# Interface substitutions in a minibinder against a bacterial histidine kinase

## The starting interface

The starting design is a 70-residue minibinder that meets its target with three helices and the loop between helices 1 and 2. The target is a bacterial histidine kinase, and its sequence may represent a single domain.

Target sequence: MNRHSLRYFFATLFFISLSFQPDFSFAFRNLGAPVKEGISWGSYVGPGKTGRTDTIYVVLGRYKESVSLLAVHPDTGEIRQFDGPLPNEMGSWGFAVDQENRIYLGSYYHAHLLRFDPRTGMWEDLGRPAGESESFICALTTAPDGKIWGGTFPSAKLFSYDPKTGETKNLVALSIGDLE

Starting binder: MSKKERRKKRLKEAMKRLREAAKELREELKKEGNDDPDFPPKVLKAFRTSPKVGKAFRDFKKALQRFLSS

This is the structural model for those sequences.
């Protein structure tokens, strides 16, 4: 499954990106094979090892496996896979980049906020910012002030993470208290 | 009403609709005998193929992005 799934991942990623995540207008649009359960979650352009926006990241994940990033460098054709740090924390529909060129993902099954540093190839588990009630960080974005914001499933909770301080805040507890 | 207040209201509405869709999905999965009502393959399939669940999810993402831009 894994090696054959990797080849299908390219085809599958285009198909998923086209059908499910329209907010990524710069996503690559290639024809591909039909998507199989839990293989691919999307593709994004982001910073490579040097910090330049020159790398295509494919978010890979299957049920009961770790989420990983497949990094594709189009100028050289080089491909590397970086397995995430937690077993059974698959996939992410979120992909955000901070001002230090670190990449954030939001996992499924226990809604961990994960960070990948392209310069080192290392991951960090930032914990469960919305607590034990949430199974998925289904939305993740970088705000103009550089904070990482996420939204969760199934309760639609909101959180922010400050890359400068490492602090996580529940937005509902701040000046936007009506958001629950 | 300011732009930010309007976007906050839309975000709150999108959050409510996502919660409603999630509750209905969990009930549907229970009827199918699924021991895990958040079973990822079925939930992810619903995000792709269910008009109600998929729209609630997309609206939530968009509303959050718009609110943060204001």

All structures and effects described here come from a structural model and are plausible predictions, untested by experiment.

On helix 1, binder residues K8, L11, K12 and M15 gather around target L179, while L18, R19, A22 and R26 follow target F153 to A156. The binder's loop and helix 2 meet a largely aromatic target surface that includes W41, Y63, W93, Y108 and Y109. Helix 3 lays F57, F60, L64 and L68 across target strands bearing W93, C138, W149, G151 and L158.

Each step makes substitutions in the current lead, the best binder so far, which is initially the starting design.

## The loop and its flanking helices

Step 1, D36V+L44R, is expected to reduce affinity greatly. In the loop, D36 hydrogen-bonds to target Y109, which valine only grazes. On helix 2, L44 rests against target W41, W93 and Y108, whereas arginine lies against target I39 instead. A charged side chain probably suits this aromatic patch less well than leucine, although the lost hydrogen bond may also matter.

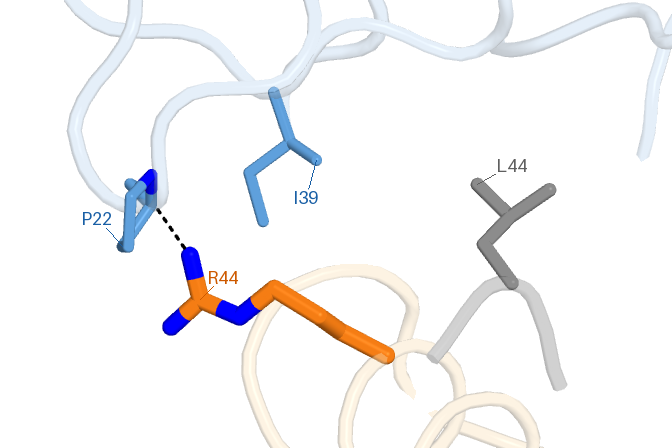
L44R near target P22 and I39, with the earlier binder overlaid on the new pose, the old side chain gray, the new one orange and target residues blue. In every panel, a dashed line is a polar contact in that particular model; the description keeps to bonds found in a majority of the models.

In step 2, L11M+L25F is also expected to reduce affinity sharply. Both positions are on helix 1. Methionine fails to keep the contact L11 makes with target L179, while phenylalanine at 25 settles against target F153, which leucine scarcely reaches. The added aromatic contact either does not offset the loss or brings a cost of its own.

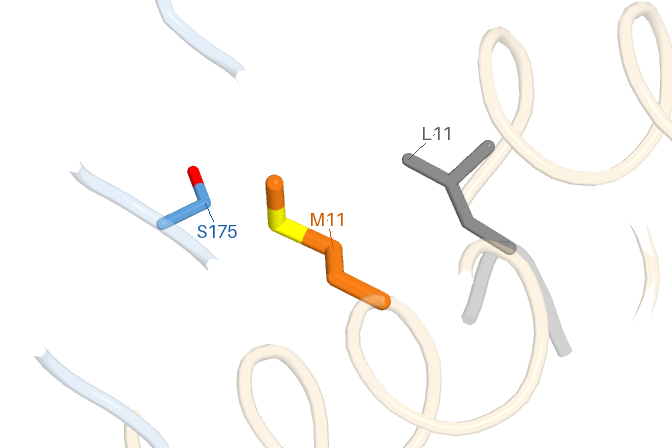
L11M near target S175, with the earlier binder overlaid on the new pose.

Step 3 introduces R26Y+P41A, and a large reduction in affinity is expected. In the lead, R26 on helix 1 contacts target P154, and P41 at the start of helix 2 contacts target Y63. The variant cannot be placed reliably on the target. Losing proline may loosen the junction between loop and helix, but the two substitutions cannot be separated.

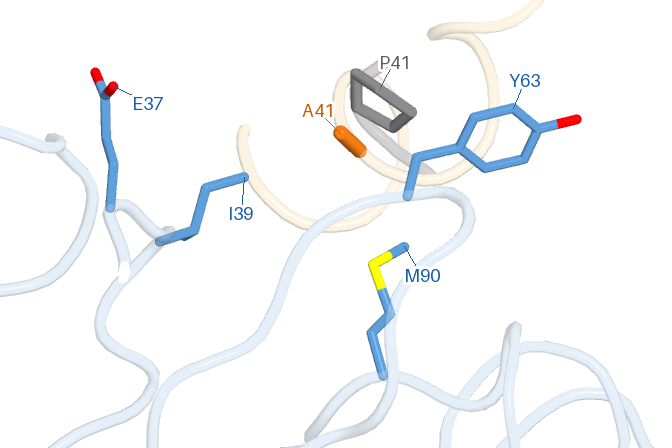
P41A with target E37, I39, Y63 and M90.

P40A+R48Y, in step 4, is expected to reduce affinity. Loop residue P40 nestles among target Y63, M90, Y108 and Y109. Alanine keeps Y108 and Y109 and adds a backbone hydrogen bond to Y108, but gives up Y63 and M90. On helix 2, tyrosine replaces an arginine with no stable partner and only brushes target W93. Binder F47 also loses target F153, so thinner packing is a plausible cause.

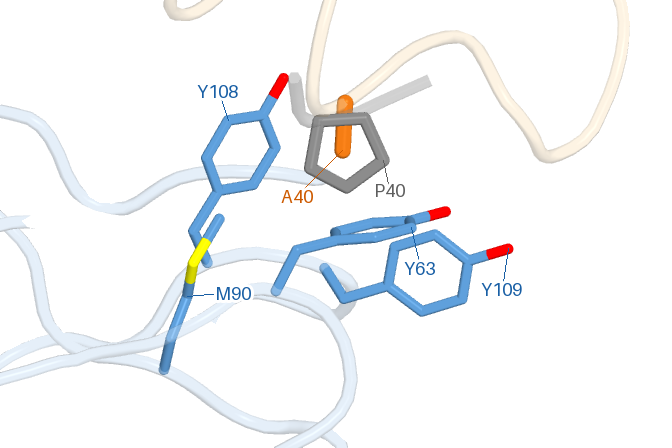
P40A with target Y63, M90, Y108 and Y109.

## The contact faces of helices 1 and 3

Step 5, K8H+R19W, is expected to reduce affinity substantially. On helix 1 of the lead, K8 touches target L179, and R19 lies against target S155 and hydrogen-bonds to its backbone. No dependable binding mode emerges for the variant. A rigid indole may be unable to reproduce the bond made by the long, flexible arginine.

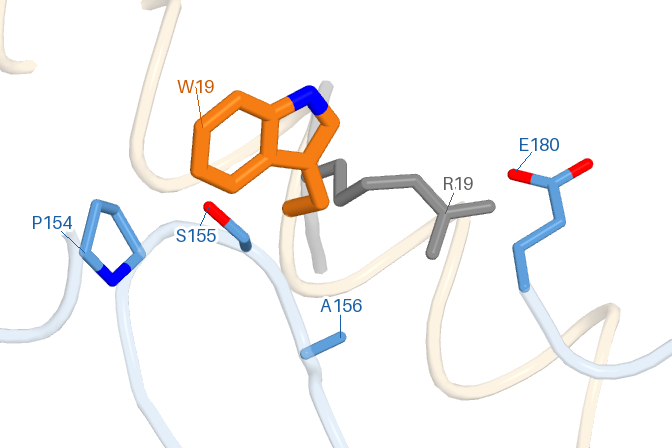
R19W overlaid on the earlier pose, with target P154, S155, A156 and E180.

For K12N+L68Y in step 6, the expectation is a large reduction in affinity. K12 on helix 1 contacts target L179 in the lead, and L68 on helix 3 contacts target W149. The variant's position is uncertain. Asparagine is a poor helix former and tyrosine is bulkier than leucine, so either could contribute.

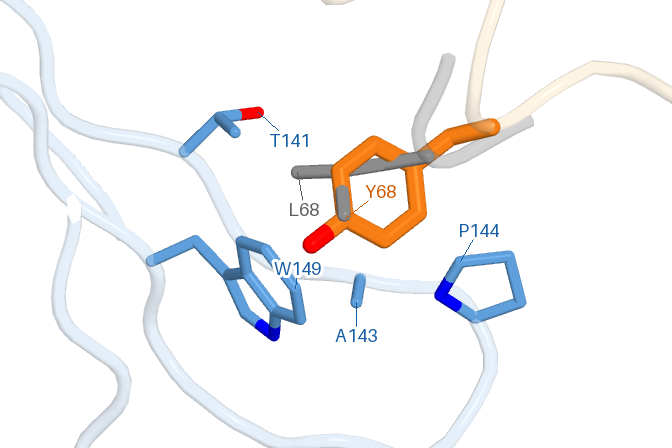
L68Y overlaid on the earlier pose, with target T141, A143, P144 and W149.

Step 7 makes K61S+L64R, which is expected to reduce affinity severely. These helix 3 positions originally contact target A139 and L158, respectively, and the variant finds no convincing placement. Putting a charge where leucine meets a nonpolar strand surface is a likely, though unisolated, cause.

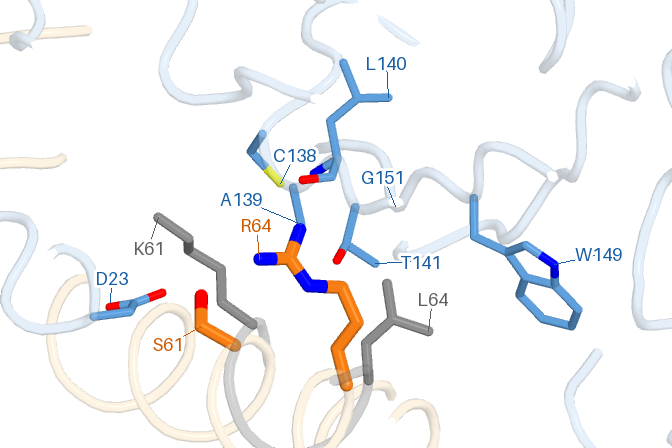
K61S+L64R overlaid on the earlier pose, with target residues including C138, A139, T141, W149 and G151.

## Around the target's aromatic surface

In step 8, D36N+P41R is expected to reduce affinity. Asparagine drops the loop's hydrogen bond to target Y109 and only skims target Y63, while position 41 trades target Y63 for I39. The binder shifts: its F39 gains target M90 and Y109, but its L44 and F47 lose target Y108 and F153, respectively. The new contacts apparently do not compensate for the disturbance to helix 2.

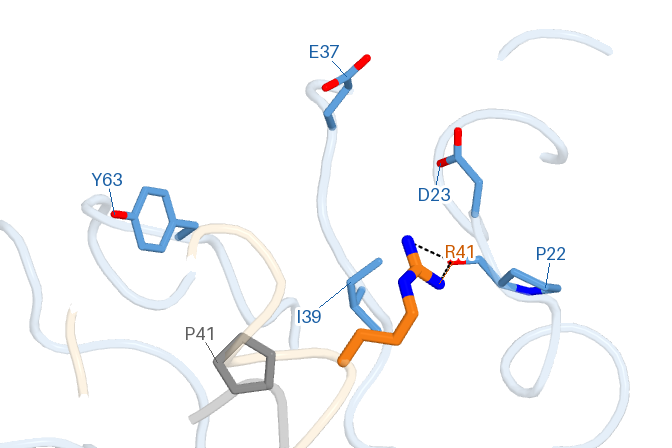
P41R with target P22, D23, E37, I39 and Y63.

Step 9, F39W+K61G, is expected to enhance affinity. Whereas loop residue F39 leans on target Y63, tryptophan lies against target F153 and P154 and makes a backbone hydrogen bond to target Y108. Glycine on helix 3 retains little of the contact K61 has with target A139. Elsewhere, binder L25 gains target F153, and binder L44 exchanges target W93 for M90. The larger ring plausibly anchors the loop beside the patch that helix 1 covers, although neither substitution is tested alone. Both carry forward into the current lead.

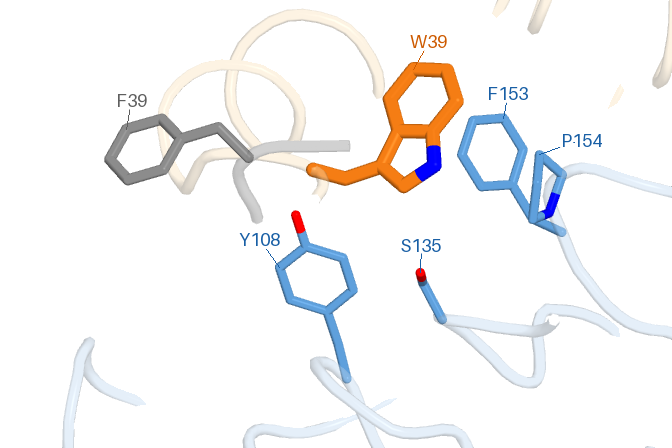
F39W with target Y108, S135, F153 and P154, the earlier binder overlaid on the new pose.

Against this lead, L44E+L64V in step 10 is expected to reduce affinity greatly. L44 now sits against target W41, M90 and Y108, and L64 against target T141, W149, G150 and L158. The variant has no trustworthy pose. Glutamate would bring charge into a hydrophobic site, and valine is shorter and less suited to a helix than leucine.

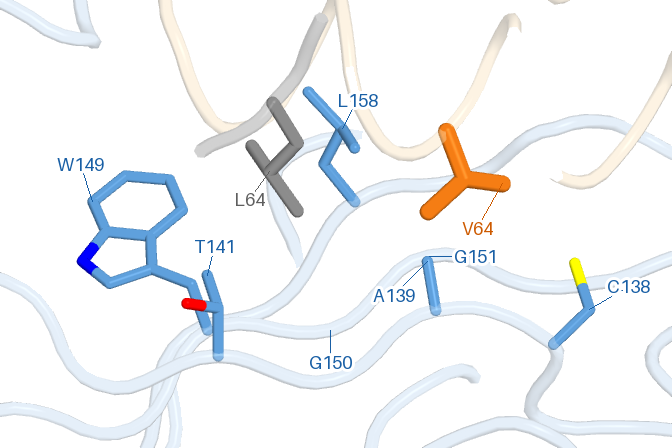
L64V overlaid on the earlier pose, with target residues including T141, W149, G150 and L158.

Step 11 brings K12E+R48F, a pair expected to enhance affinity. Position 12 contacts target I176 both before and after. In the lead, R48 on helix 2 touches target I39 and hydrogen-bonds to the backbone of target P22. Phenylalanine forgoes that bond and fits among target P22, I39, W41 and W93. Burying a nonpolar ring beside these tryptophans probably helps, though a contribution from the charge reversal at 12 cannot be excluded. The current lead now carries K12E+F39W+R48F+K61G.

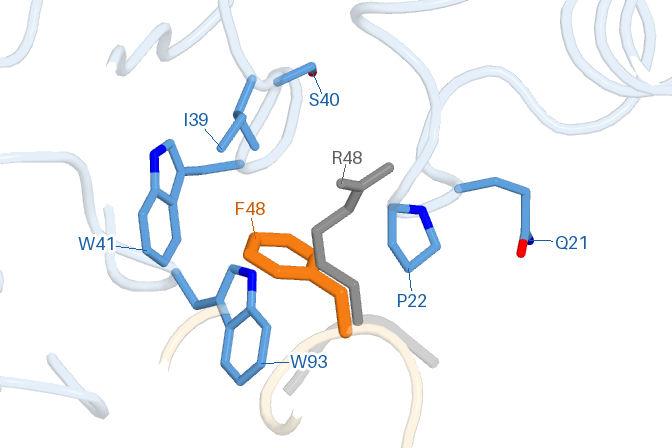
R48F with target Q21, P22, I39, S40, W41 and W93.

## The surface around target G151 to L158

P40E+F60L, in step 12, is expected to reduce affinity. Glutamate preserves the loop's backbone hydrogen bond to target Y108 and adds contact with target Y109. On helix 3, F60 spans target C138, G151, A156 and L158, but leucine reaches only target A139 and G151. Despite some gains elsewhere, binder F47 loses target F136 and binder F48 loses target W93. Leucine seems too small to replace the ring.

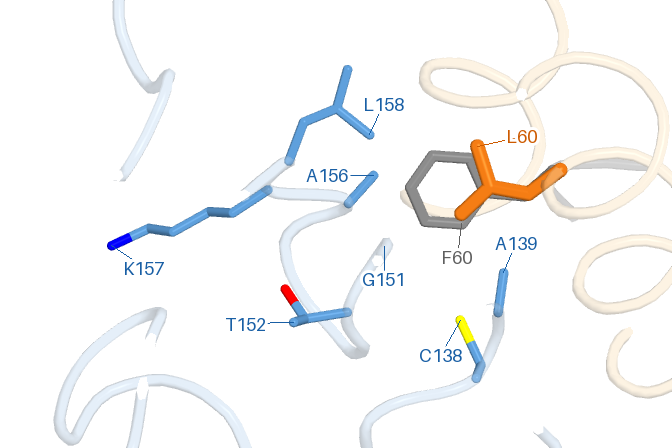
F60L in step 12, with target residues including C138, A139, G151, A156 and L158.

Step 13, E32K+F60L, is expected to reduce affinity sharply. Position 32 on helix 1 has no lasting target contact as either residue, and L60 here only grazes target C138 and G151. This again suggests a need for phenylalanine at 60. The contacts do not reveal why leucine sits more loosely here than in step 12.

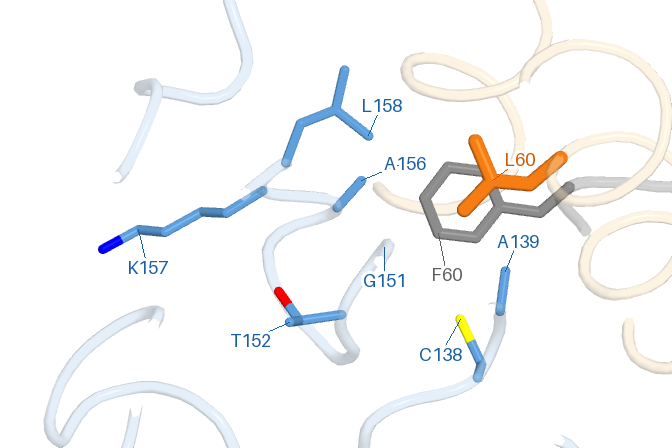
F60L in step 13, with target residues including C138, G151, A156 and L158.

With R19D+F48Y in step 14, a reduction in affinity is expected. Aspartate loses the hydrogen bond from R19 to the target S155 backbone and its packing against target S155 and L174, keeping marginal contact with target A156. Tyrosine merely brushes target W41, perhaps because its hydroxyl fits poorly where phenylalanine lies. The binder shifts, with its M15 leaving target A156 and L158 and its L18 leaving target F153.

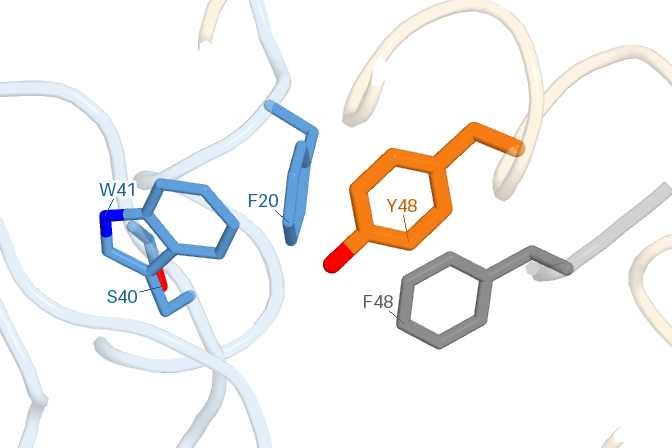
F48Y with target F20, S40 and W41, the earlier binder overlaid on the new pose.

Step 15 applies K4E+R19E and is expected to reduce affinity substantially. Both reverse a charge on helix 1, and the variant cannot be positioned with confidence. K4 lies against target E180, which could repel a glutamate. At 19, a carboxylate cannot donate the hydrogen bond that arginine offers the target S155 backbone.

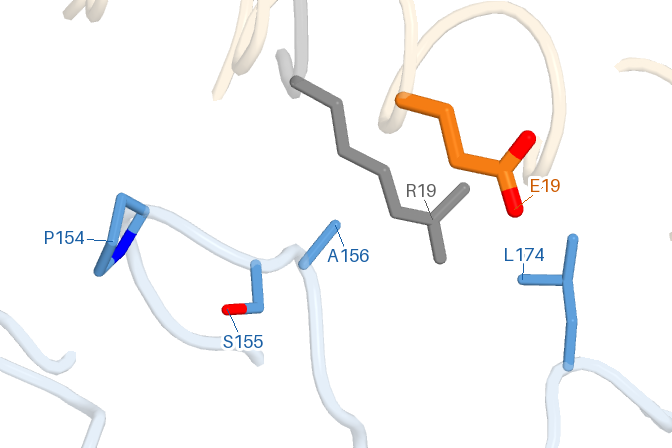
R19E overlaid on the earlier pose, with target P154, S155, A156 and L174.

In step 16, L18I+F60M is expected to reduce affinity. Isoleucine preserves the helix 1 contacts with target F153 and A156, but methionine at 60 keeps only target G151, and binder F48 loses target W93. Like leucine, methionine appears to cover these strands less fully than a flat ring.

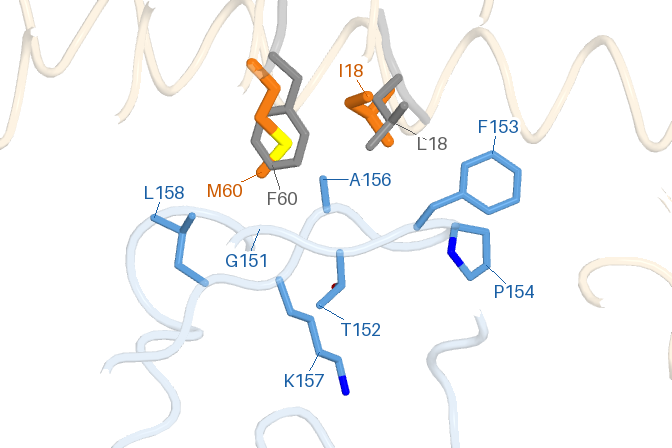
L18I+F60M with target residues including G151, F153, A156 and L158.

Step 17, L18F+Q65E, is expected to reduce affinity greatly. In the lead, L18 fits against target F153 and A156, while Q65 on helix 3 hardly reaches target T141. The variant's binding mode is unresolved. A ring at 18 may crowd the interface, but the added charge at 65 could also contribute.

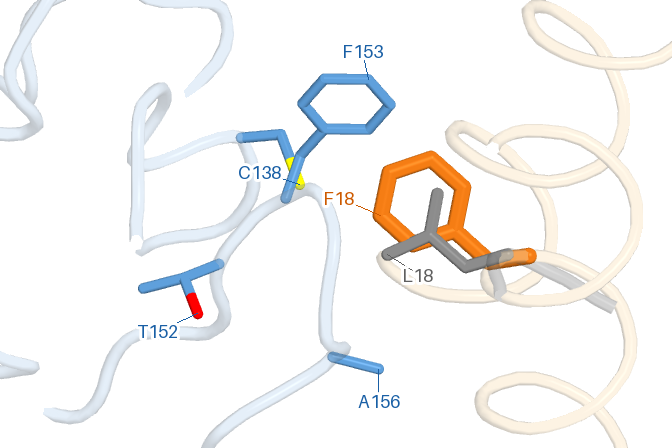
L18F overlaid on the earlier pose, with target C138, T152, F153 and A156.

## The complete interface

The best design overall is the lead from step 11, K12E+F39W+R48F+K61G. Together these substitutions are expected to enhance affinity greatly over the start, and the interface is modelled with confidence.

Final binder: MSKKERRKKRLEEAMKRLREAAKELREELKKEGNDDPDWPPKVLKAFFTSPKVGKAFRDFGKALQRFLSS

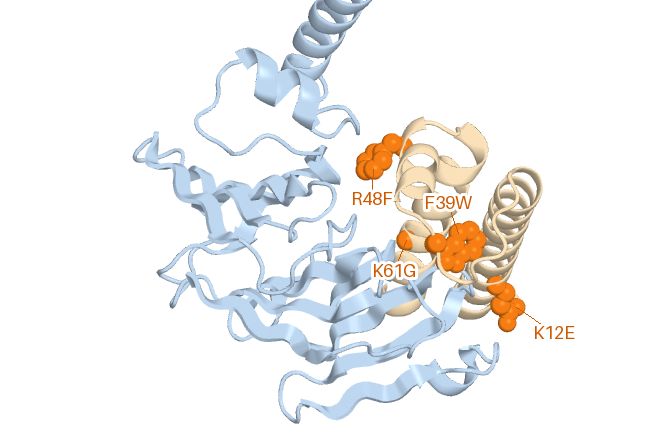
The final complex, with the target pale blue, the binder pale orange and side chains that differ from the start as orange spheres.

The predictions favor a broad hydrophobic face with aromatic side chains at specific sites. These are binder W39 against target F153 and P154, binder F48 beside target W41 and W93, and binder F60 across target C138, G151, A156 and L158. Binder F47 and F57, never varied, add packing on target W93, F136 and F153. Around these rings, the favored binder keeps leucine at 18, 44, 64 and 68, proline at 40 and 41, and arginine at 19 to bond with the target S155 backbone. Lysine appears dispensable at 12 and 61.

Because substitutions come in pairs, each preference remains an inference. Within that limit, the predictions favor avoiding charge at binder positions 44 and 64, acidic residues or tryptophan at 19, tyrosine at 48, a ring at 18, and leucine or methionine at 60.